Side-chain replacements in an antibody Fv modelled against a Streptomyces tetratricopeptide repeat protein

The target is a tetratricopeptide repeat protein from Streptomyces, or possibly one domain of it: MPLAERALRIDEAAYGPDDPYVSFDLVALATVHADLGDYATAVPLIARALRIREAHYPPDHLYIGYALLFKAQALHALNDPSAGEPARRGADILHRQLGRTHPKTEDAFALADRLRG

The starting Fv has the sequence: VH: DVQLQESGPSLVKPSQTLSLTCSVTGDFTSHAFTSWIRKFPGNRLEYMGYVLLEGDAEYNPSLKSRISITRDTSKNQYYLDLNSVTTEDTATYYCANPRNQYWGQGTLVTVSA VL: DIVLTQSPATLSVTPGNSVSLSCRASQSVSNSLHWYQQKSHESPRLLIKYTSTLMSGIPSRFSGSGSGTDFTLSINSVETEDFGMYFCQQNYGTPPTFGGGTKLEIK

Predicted complex (target, then binder):
Amino acid sequence: MPLAERALRIDEAAYGPDDPYVSFDLVALATVHADLGDYATAVPLIARALRIREAHYPPDHLYIGYALLFKAQALHALNDPSAGEPARRGADILHRQLGRTHPKTEDAFALADRLRG
Amino acid sequence: DVQLQESGPSLVKPSQTLSLTCSVTGDFTSHAFTSWIRKFPGNRLEYMGYVLLEGDAEYNPSLKSRISITRDTSKNQYYLDLNSVTTEDTATYYCANPRNQYWGQGTLVTVSA
Amino acid sequence: DIVLTQSPATLSVTPGNSVSLSCRASQSVSNSLHWYQQKSHESPRLLIKYTSTLMSGIPSRFSGSGSGTDFTLSINSVETEDFGMYFCQQNYGTPPTFGGGTKLEIK
Repeated sequence: MPLAERALRIDEAAYGPDDPYVSFDLVALATVHADLGDYATAVPLIARALRIREAHYPPDHLYIGYALLFKAQALHALNDPSAGEPARRGADILHRQLGRTHPKTEDAFALADRLRG
Repeated sequence: DVQLQESGPSLVKPSQTLSLTCSVTGDFTSHAFTSWIRKFPGNRLEYMGYVLLEGDAEYNPSLKSRISITRDTSKNQYYLDLNSVTTEDTATYYCANPRNQYWGQGTLVTVSA
Repeated sequence: DIVLTQSPATLSVTPGNSVSLSCRASQSVSNSLHWYQQKSHESPRLLIKYTSTLMSGIPSRFSGSGSGTDFTLSINSVETEDFGMYFCQQNYGTPPTFGGGTKLEIK
């Protein structure tokens, strides 16, 4: 936890709050919170990382796809019905980038199907 | 201060598996984003793959059937396995977190009968 | 794969003079183009990320410019420590790729 928070502060100070490097620090910090069961803190961190990545990468980039799936998992853990949209979008990205038979694509569609409704 | 160090064999026979270890030491965050990059004779660099904190490893498609990148977070170690090597896999292999300017010294692996 | 073509392959320069190194992408990489330096017997070092953002600790005589498919690394007043290989790298497309490099050497 303290190292992930420090990494975020260092990169924000060096490059500004919207730099692509900050998005990786945000996901790392969100991962630590999620591992401790704190999904309520993880979701806003993931959402901010997505905003940064969408400004700097193509909309079908794997960095966006994986962050969307992470957001869906965190929202689902909070029983938030909005989890389905990021799950579907993330699965579509993985399908385009990795192909239909890739294990990660199959897992993503299984998640999206579970969160349908 | 962070240091990365590659270790493993310097000579591998064709058709064998090349296995390398990247050890990470120093003040490094648990979110380490570790990549494997190799430099061929003639100075061509190739990005091999990486491991993500939020997911599994992702590989260069040209290597996907032969490559595995794994991690042991308790030891701060990252592993590269490259199956079925040929002489064209002769290269200097680096582990790196380029975002934070951390590269290992590199290890030359020669594939020869 | 997105191919990055660097030119010239070798650039000879007298210390104190300025140089520009070119990187051309086979398709647009937006601003997701990065520059590395590698000196003899050393590991690569990231100089510039995302076209023009200078990494911490890199001298201000280095600068980057360009967009889309055409990118330039400029070194104002080359110093003897600057000689070595320079590589561009993109992570806009999958997989990430490197250019073939430019060797900067003493004239």

In the starting complex, VH lies against the target's helices, with CDR-H2 at V27, A28, Y66 and K104, CDR-H3 at Y21 and F24, and CDR-H1 at L3 and R6. VL covers Y15 to Y21 and the loop bearing Y57, P58 and H61. Binder residues are marked VH or VL, and unmarked residues belong to the target. Numbering is sequential along each chain and follows no antibody scheme.

All structures and effects here are computed, and no binding has been measured. Each variant is compared with the template, the best design so far, which is initially the starting Fv.

VH F33P is predicted to be neutral, and the template is kept. Neither side chain makes steady contact with the target from this CDR-H1 position, so removing the ring appears to cost the interface little.

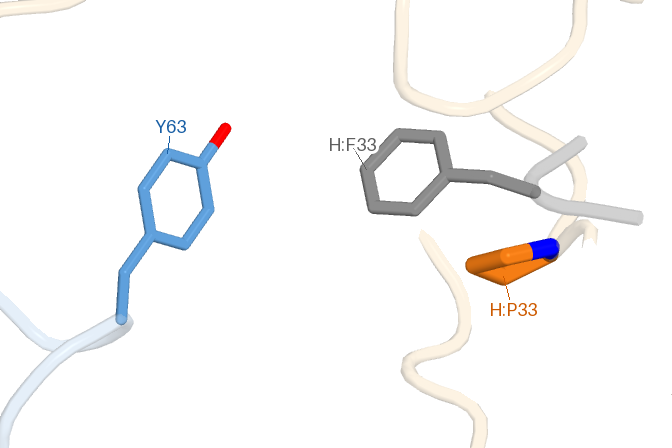
VH F33P beside target Y63, with the old side chain in gray, the new one in orange and the target in blue. Dashes in these pictures mark polar contacts in a single prediction; only those that persist from model to model count as bonds in the text.

VH E58N/R99K with VL T94N ranks better and becomes the template. In CDR-H3, VH K99 packs on Y21 and F24 as the arginine did, and adds salt bridges to D11 and D25. Lysine suits such a site, offering hydrocarbon to the rings and a positive tip to the acids. VH N58 gives up the glutamate's hydrogen bond and packing with Y66 to rest on L62, while VL N94 only grazes L62 and Q97. Elsewhere, VH Y50 meets Y63, VL S32 and VL S56 gain hydrogen bonds to H56 and Y15, and VH T29 leaves L3. The salt bridges are a plausible source of the gain, although no replacement is tested alone.

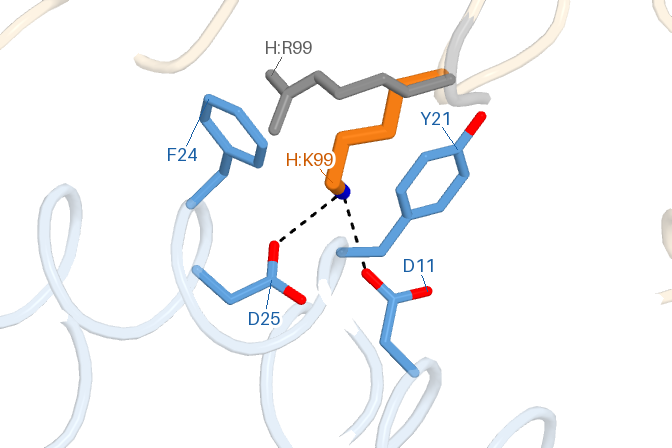
VH R99K among target D11, Y21, F24 and D25.

VH H31Y leaves the ranking essentially unchanged and is not retained. The histidine packs on A28, which the larger tyrosine scarcely reaches. VH L52 gains packing on Y66, perhaps offsetting the loss.

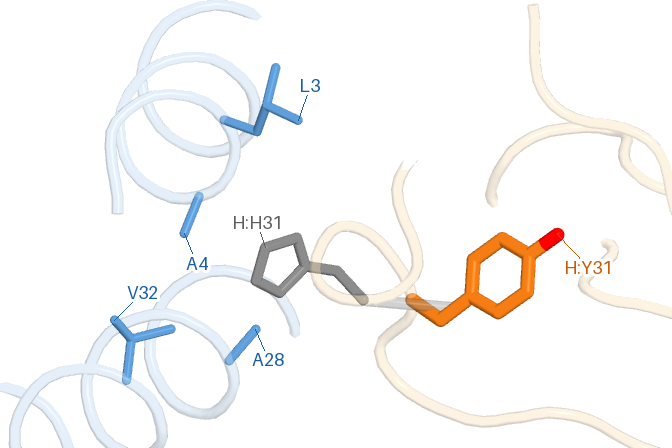
VH H31Y with target L3, A4, A28 and V32.

VH F28I/K99R with VL M55P is predicted to weaken binding. The restored arginine keeps the salt bridges to D11 and D25 but loses the packing on Y21 and F24. VL P55 also loses the methionine's contact with Y21, and VH I28 lacks even the phenylalanine's faint contact with L3. Poorer coverage of the aromatic patch may explain the decline, and the template stands.

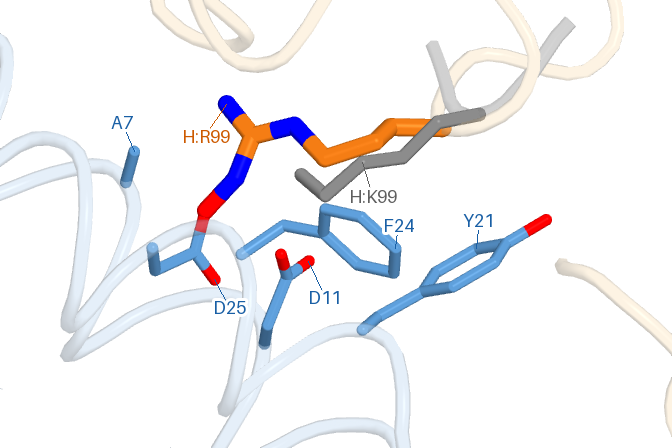
VH K99R with target A7, D11, Y21, F24 and D25.

VH L52V/L53T with VL Y92E ranks far worse, and no reliable complex is obtained. In the template, the two CDR-H2 leucines pack on Y63 and A28, while VL Y92 lies against Y57 and P58 and hydrogen-bonds to H61 through its backbone. Shortening both leucines and exchanging a ring for a charge could undermine both chains' hold, but the responsible replacement cannot be identified.

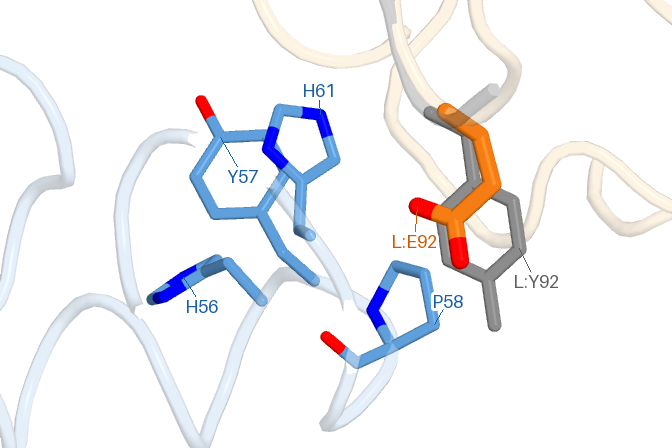
VL Y92E, laid onto the template's pose, with target H56, Y57, P58 and H61.

For VL Y92I, the prediction is neutral. Isoleucine keeps the packing on P58 but loses the contacts with Y57 and H61, and the bond from VL S32 to H56 also disappears. An aromatic ring thus seems dispensable at this CDR-L3 position, though the template keeps it.

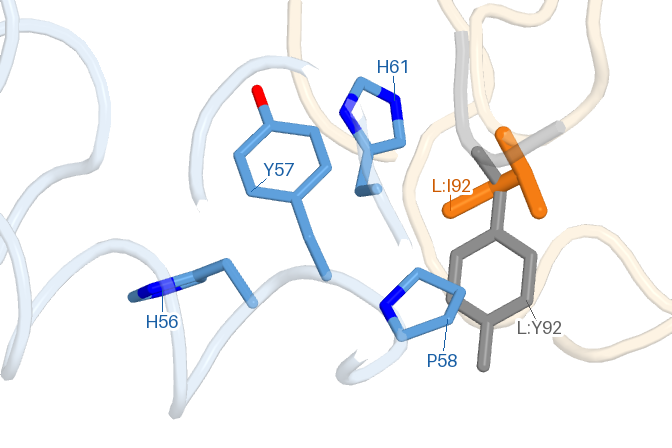
VL Y92I beside target H56, Y57, P58 and H61.

VL Y50F ranks level with the template and is set aside. The CDR-L2 ring still packs on P20 and Y57, but it leaves Y21 and, lacking a hydroxyl, cannot hydrogen-bond to Y57. Other contacts shift in both directions, including a new bond from VL N91 to Y63. The hydroxyl appears to contribute little overall.

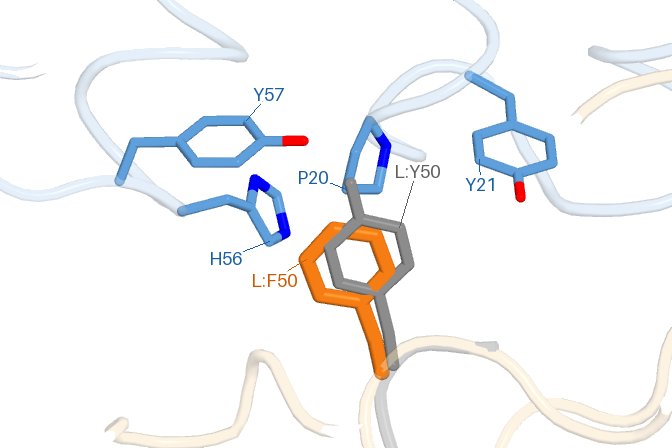
VL Y50F with target P20, Y21, H56 and Y57.

VH A57E is predicted to strengthen binding and is carried forward. Where alanine merely brushes Y66, the glutamate residue makes a backbone hydrogen bond to it and packs on H102 and K104. Nearby, VH G55 gains a backbone bond to K104 as VH D56 loses its salt bridge there, and VH K99 adds a backbone bond to Y21. An acid suits the surroundings of a lysine, but the new contacts suggest that reach and a better-seated CDR-H2 supply the benefit.

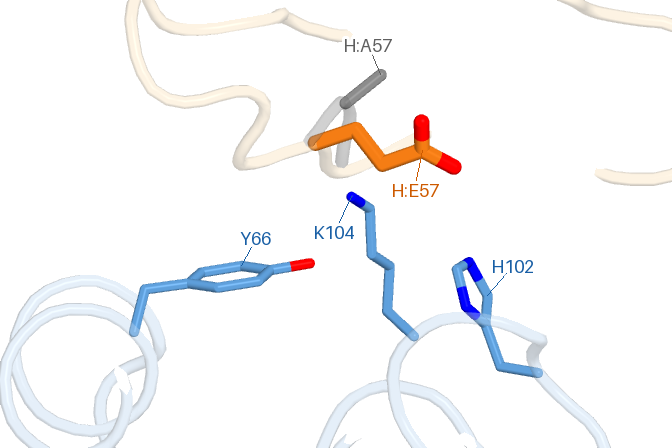
VH A57E with target Y66, H102 and K104.

VL S32L also ranks better, giving a new template. This CDR-L1 position exchanges a hydrogen bond to the H56 backbone for packing on Y57. VL N94 gains a bond to the Q97 backbone, while VL Y92 leaves Y57 and VH K99 loses its backbone bond to Y21. Covering the tyrosine ring with a nonpolar side chain is probably worth more than the serine's polar contact.

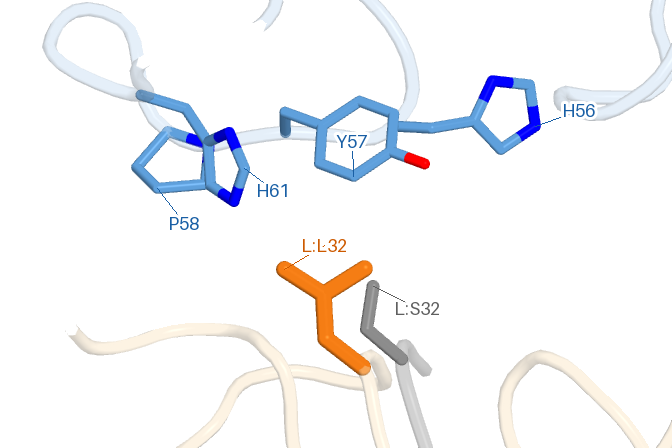
VL S32L beside target H56, Y57, P58 and H61.

VH A32L with VL L32M/N94I is predicted to be strongly deleterious and is discarded. VL M32 keeps Y57 and reaches H61, whereas VH L32 loses the alanine's marginal contact with A28. VL I94 packs on Q97 but has no amide to bond to its backbone, and VH E57 slips off H102. The lost bond may matter, yet these modest changes do not readily explain so large a decline.

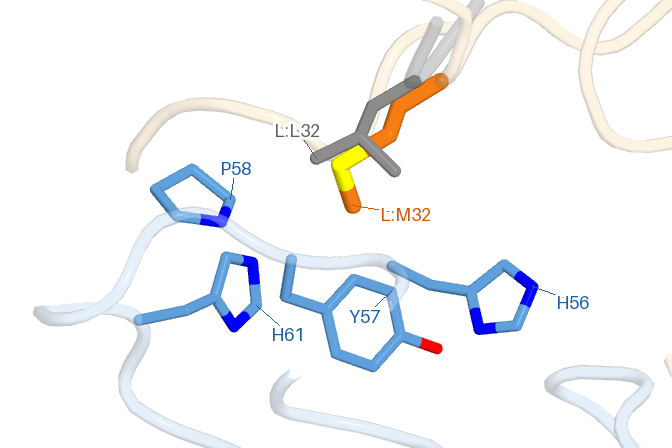
VL L32M with target H56, Y57, P58 and H61.

VH Y50R/L53I/E57Q ranks far below the template, which stays in place. VH R50 keeps the packing on Y63 and adds a hydrogen bond, and VH I53 extends from T31 to V27 and A28. However, VH Q57 loses H102, K104 and the backbone bond to Y66, and VH N58 leaves L62. Despite gains elsewhere, this end of CDR-H2 seems to loosen, possibly because the loop becomes more positive near K104.

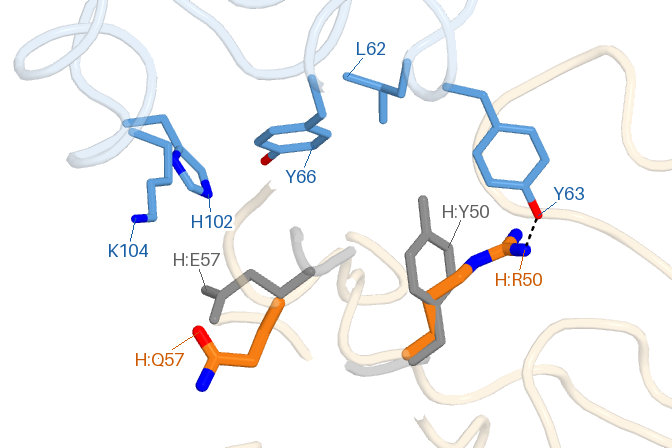
VH E57Q and VH Y50R with target L62, Y63, Y66, H102 and K104.

VH D56G/P98I with VL M55L is predicted to be beneficial, and all three enter the template. VH I98 packs on F24 and Y63, where proline makes no steady contact. VH G56 and VL L55 have weaker contacts than their predecessors, with Y66 and Y21 respectively. VH L52 and VH L53 settle on Y66 and A28, VH E54 moves from V27 to F70, and VL Y50 leaves Y21. Nonpolar packing by CDR-H3 against the aromatic rings is a likely contributor, though it is not isolated.

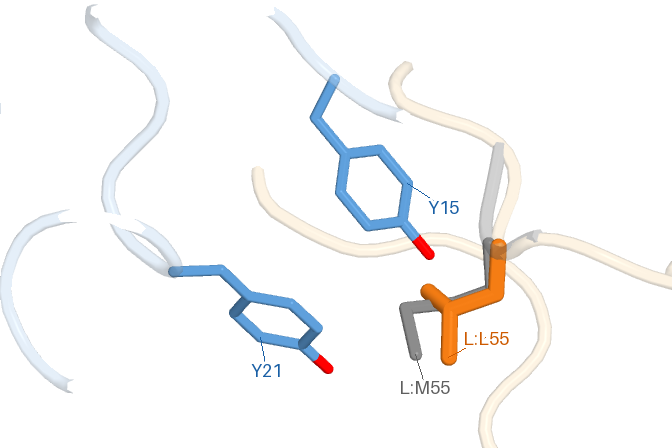
VL M55L beside target Y15 and Y21.

VH N58G ranks worse and is not kept. Glycine all but loses the asparagine's packing on L62, and the bond from VL N91 to Y63 disappears, although VH L52 gains contact with that ring. The position appears to need a side chain, either to reach L62 or to restrain the backbone.

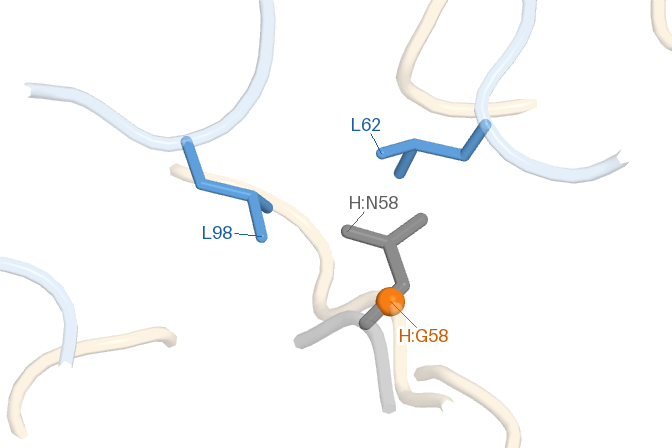
VH N58G with target L62 and L98.

VL Y50E makes no appreciable difference to the ranking, so the tyrosine stays. Glutamate keeps P20 but loses Y57 and brings a like charge close to D19, while VL N91 loses its bond to Y63. The contacts do not explain this tolerance, but it agrees with the neutral phenylalanine variant.

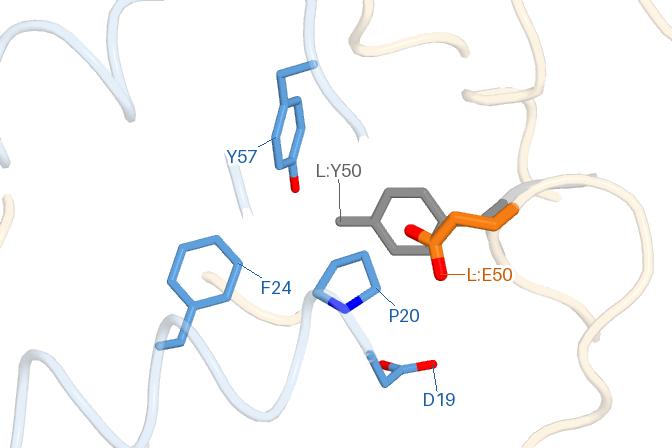
VL Y50E with target D19, P20, F24 and Y57.

VH F28L/T29P/L53I is predicted to be neutral, leaving the template unaltered. VH L28 remains at the fringe of L3, VH P29 now packs on it, and VH I53 adds T31 to the contact with A28. VH L52 and VH E54 also gain packing. Extra contact at this edge apparently brings little return.

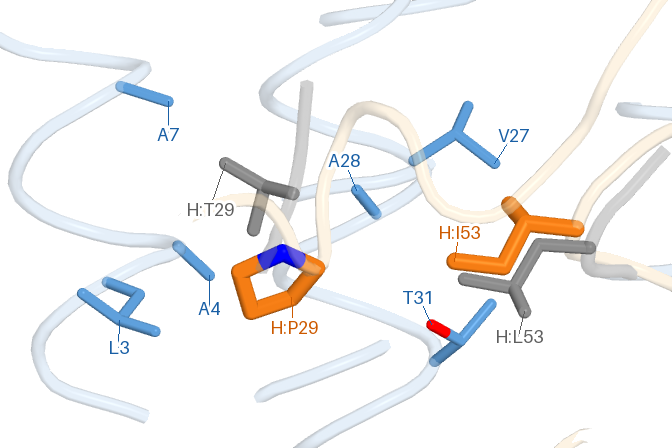
VH L53I and VH T29P with target L3, A4, A7, V27, A28 and T31.

VH Y50S/I98W with VL N91H is predicted to weaken binding and is dropped. Every replacement removes a contact with Y63. VH S50 no longer reaches it, the bulky VH W98 lies against A7 and D25 instead of F24 and Y63, and VL H91 keeps only the backbone bond to H61. Uncovering Y63 is a reasonable explanation, although the individual effects cannot be separated.

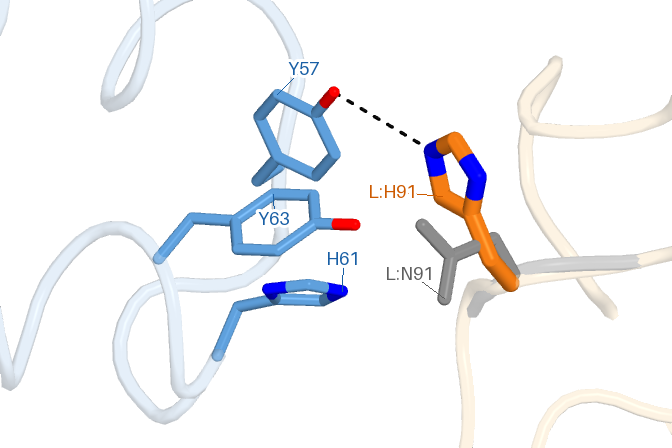
VL N91H with target Y57, H61 and Y63.

VH D27I ranks about equally with the template and is not adopted. The aspartate, which by now only skims L3, gives way to an isoleucine packed on R6. This again suggests that CDR-H1 has little influence here.

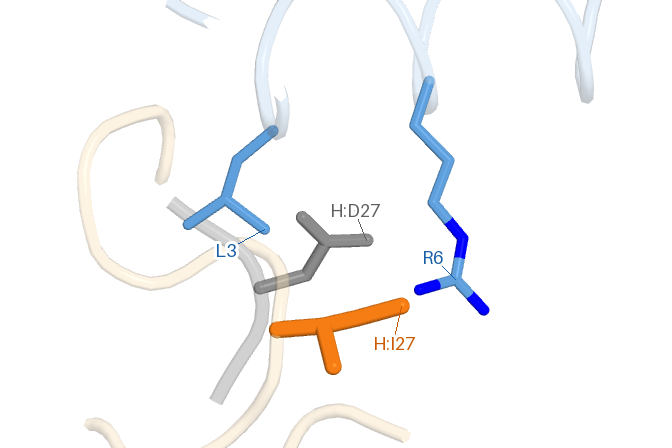
VH D27I beside target L3 and R6.

The best design therefore carries VH D56G/A57E/E58N/P98I/R99K and VL S32L/M55L/T94N. It ranks far better than the starting Fv, and its interface is predicted with confidence.

Its sequence is: VH: DVQLQESGPSLVKPSQTLSLTCSVTGDFTSHAFTSWIRKFPGNRLEYMGYVLLEGGENYNPSLKSRISITRDTSKNQYYLDLNSVTTEDTATYYCANIKNQYWGQGTLVTVSA VL: DIVLTQSPATLSVTPGNSVSLSCRASQSVSNLLHWYQQKSHESPRLLIKYTSTLLSGIPSRFSGSGSGTDFTLSINSVETEDFGMYFCQQNYGNPPTFGGGTKLEIK

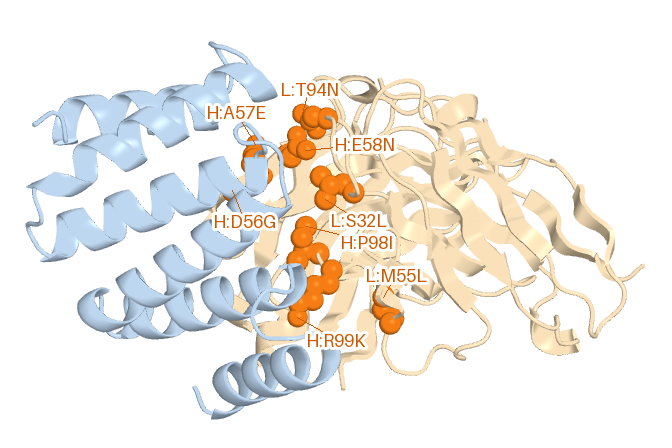
The final complex, with the target in pale blue, the binder in pale orange and side chains that differ from the start as orange spheres.

Against this target, the predictions favor covering the exposed aromatic residues while pairing with the neighboring acids. The clearest evidence, from single replacements, supports glutamate at VH 57 against H102 and K104, leucine at VL 32 on Y57, and asparagine over glycine at VH 58 beside L62. Combined variants support lysine at VH 99, which joins D11 and D25 to Y21 and F24, and a medium-sized aliphatic residue at VH 98 against F24 and Y63. They also favor keeping VH Y50 and VL N91 at Y63, an amide at VL 94 for the Q97 backbone, and nonpolar bulk at VH 52 and VH 53. VL K49, never varied, pairs with D19 and packs on Y15 and Y21.

VL 50, VL 92 and several CDR-H1 positions tolerate the single replacements made there, without predicted gain. The predictions disfavor combinations that uncover Y21 or Y63, shorten the CDR-H2 leucines while placing a charge at VL 92, or draw VH 57 away from H102 and K104.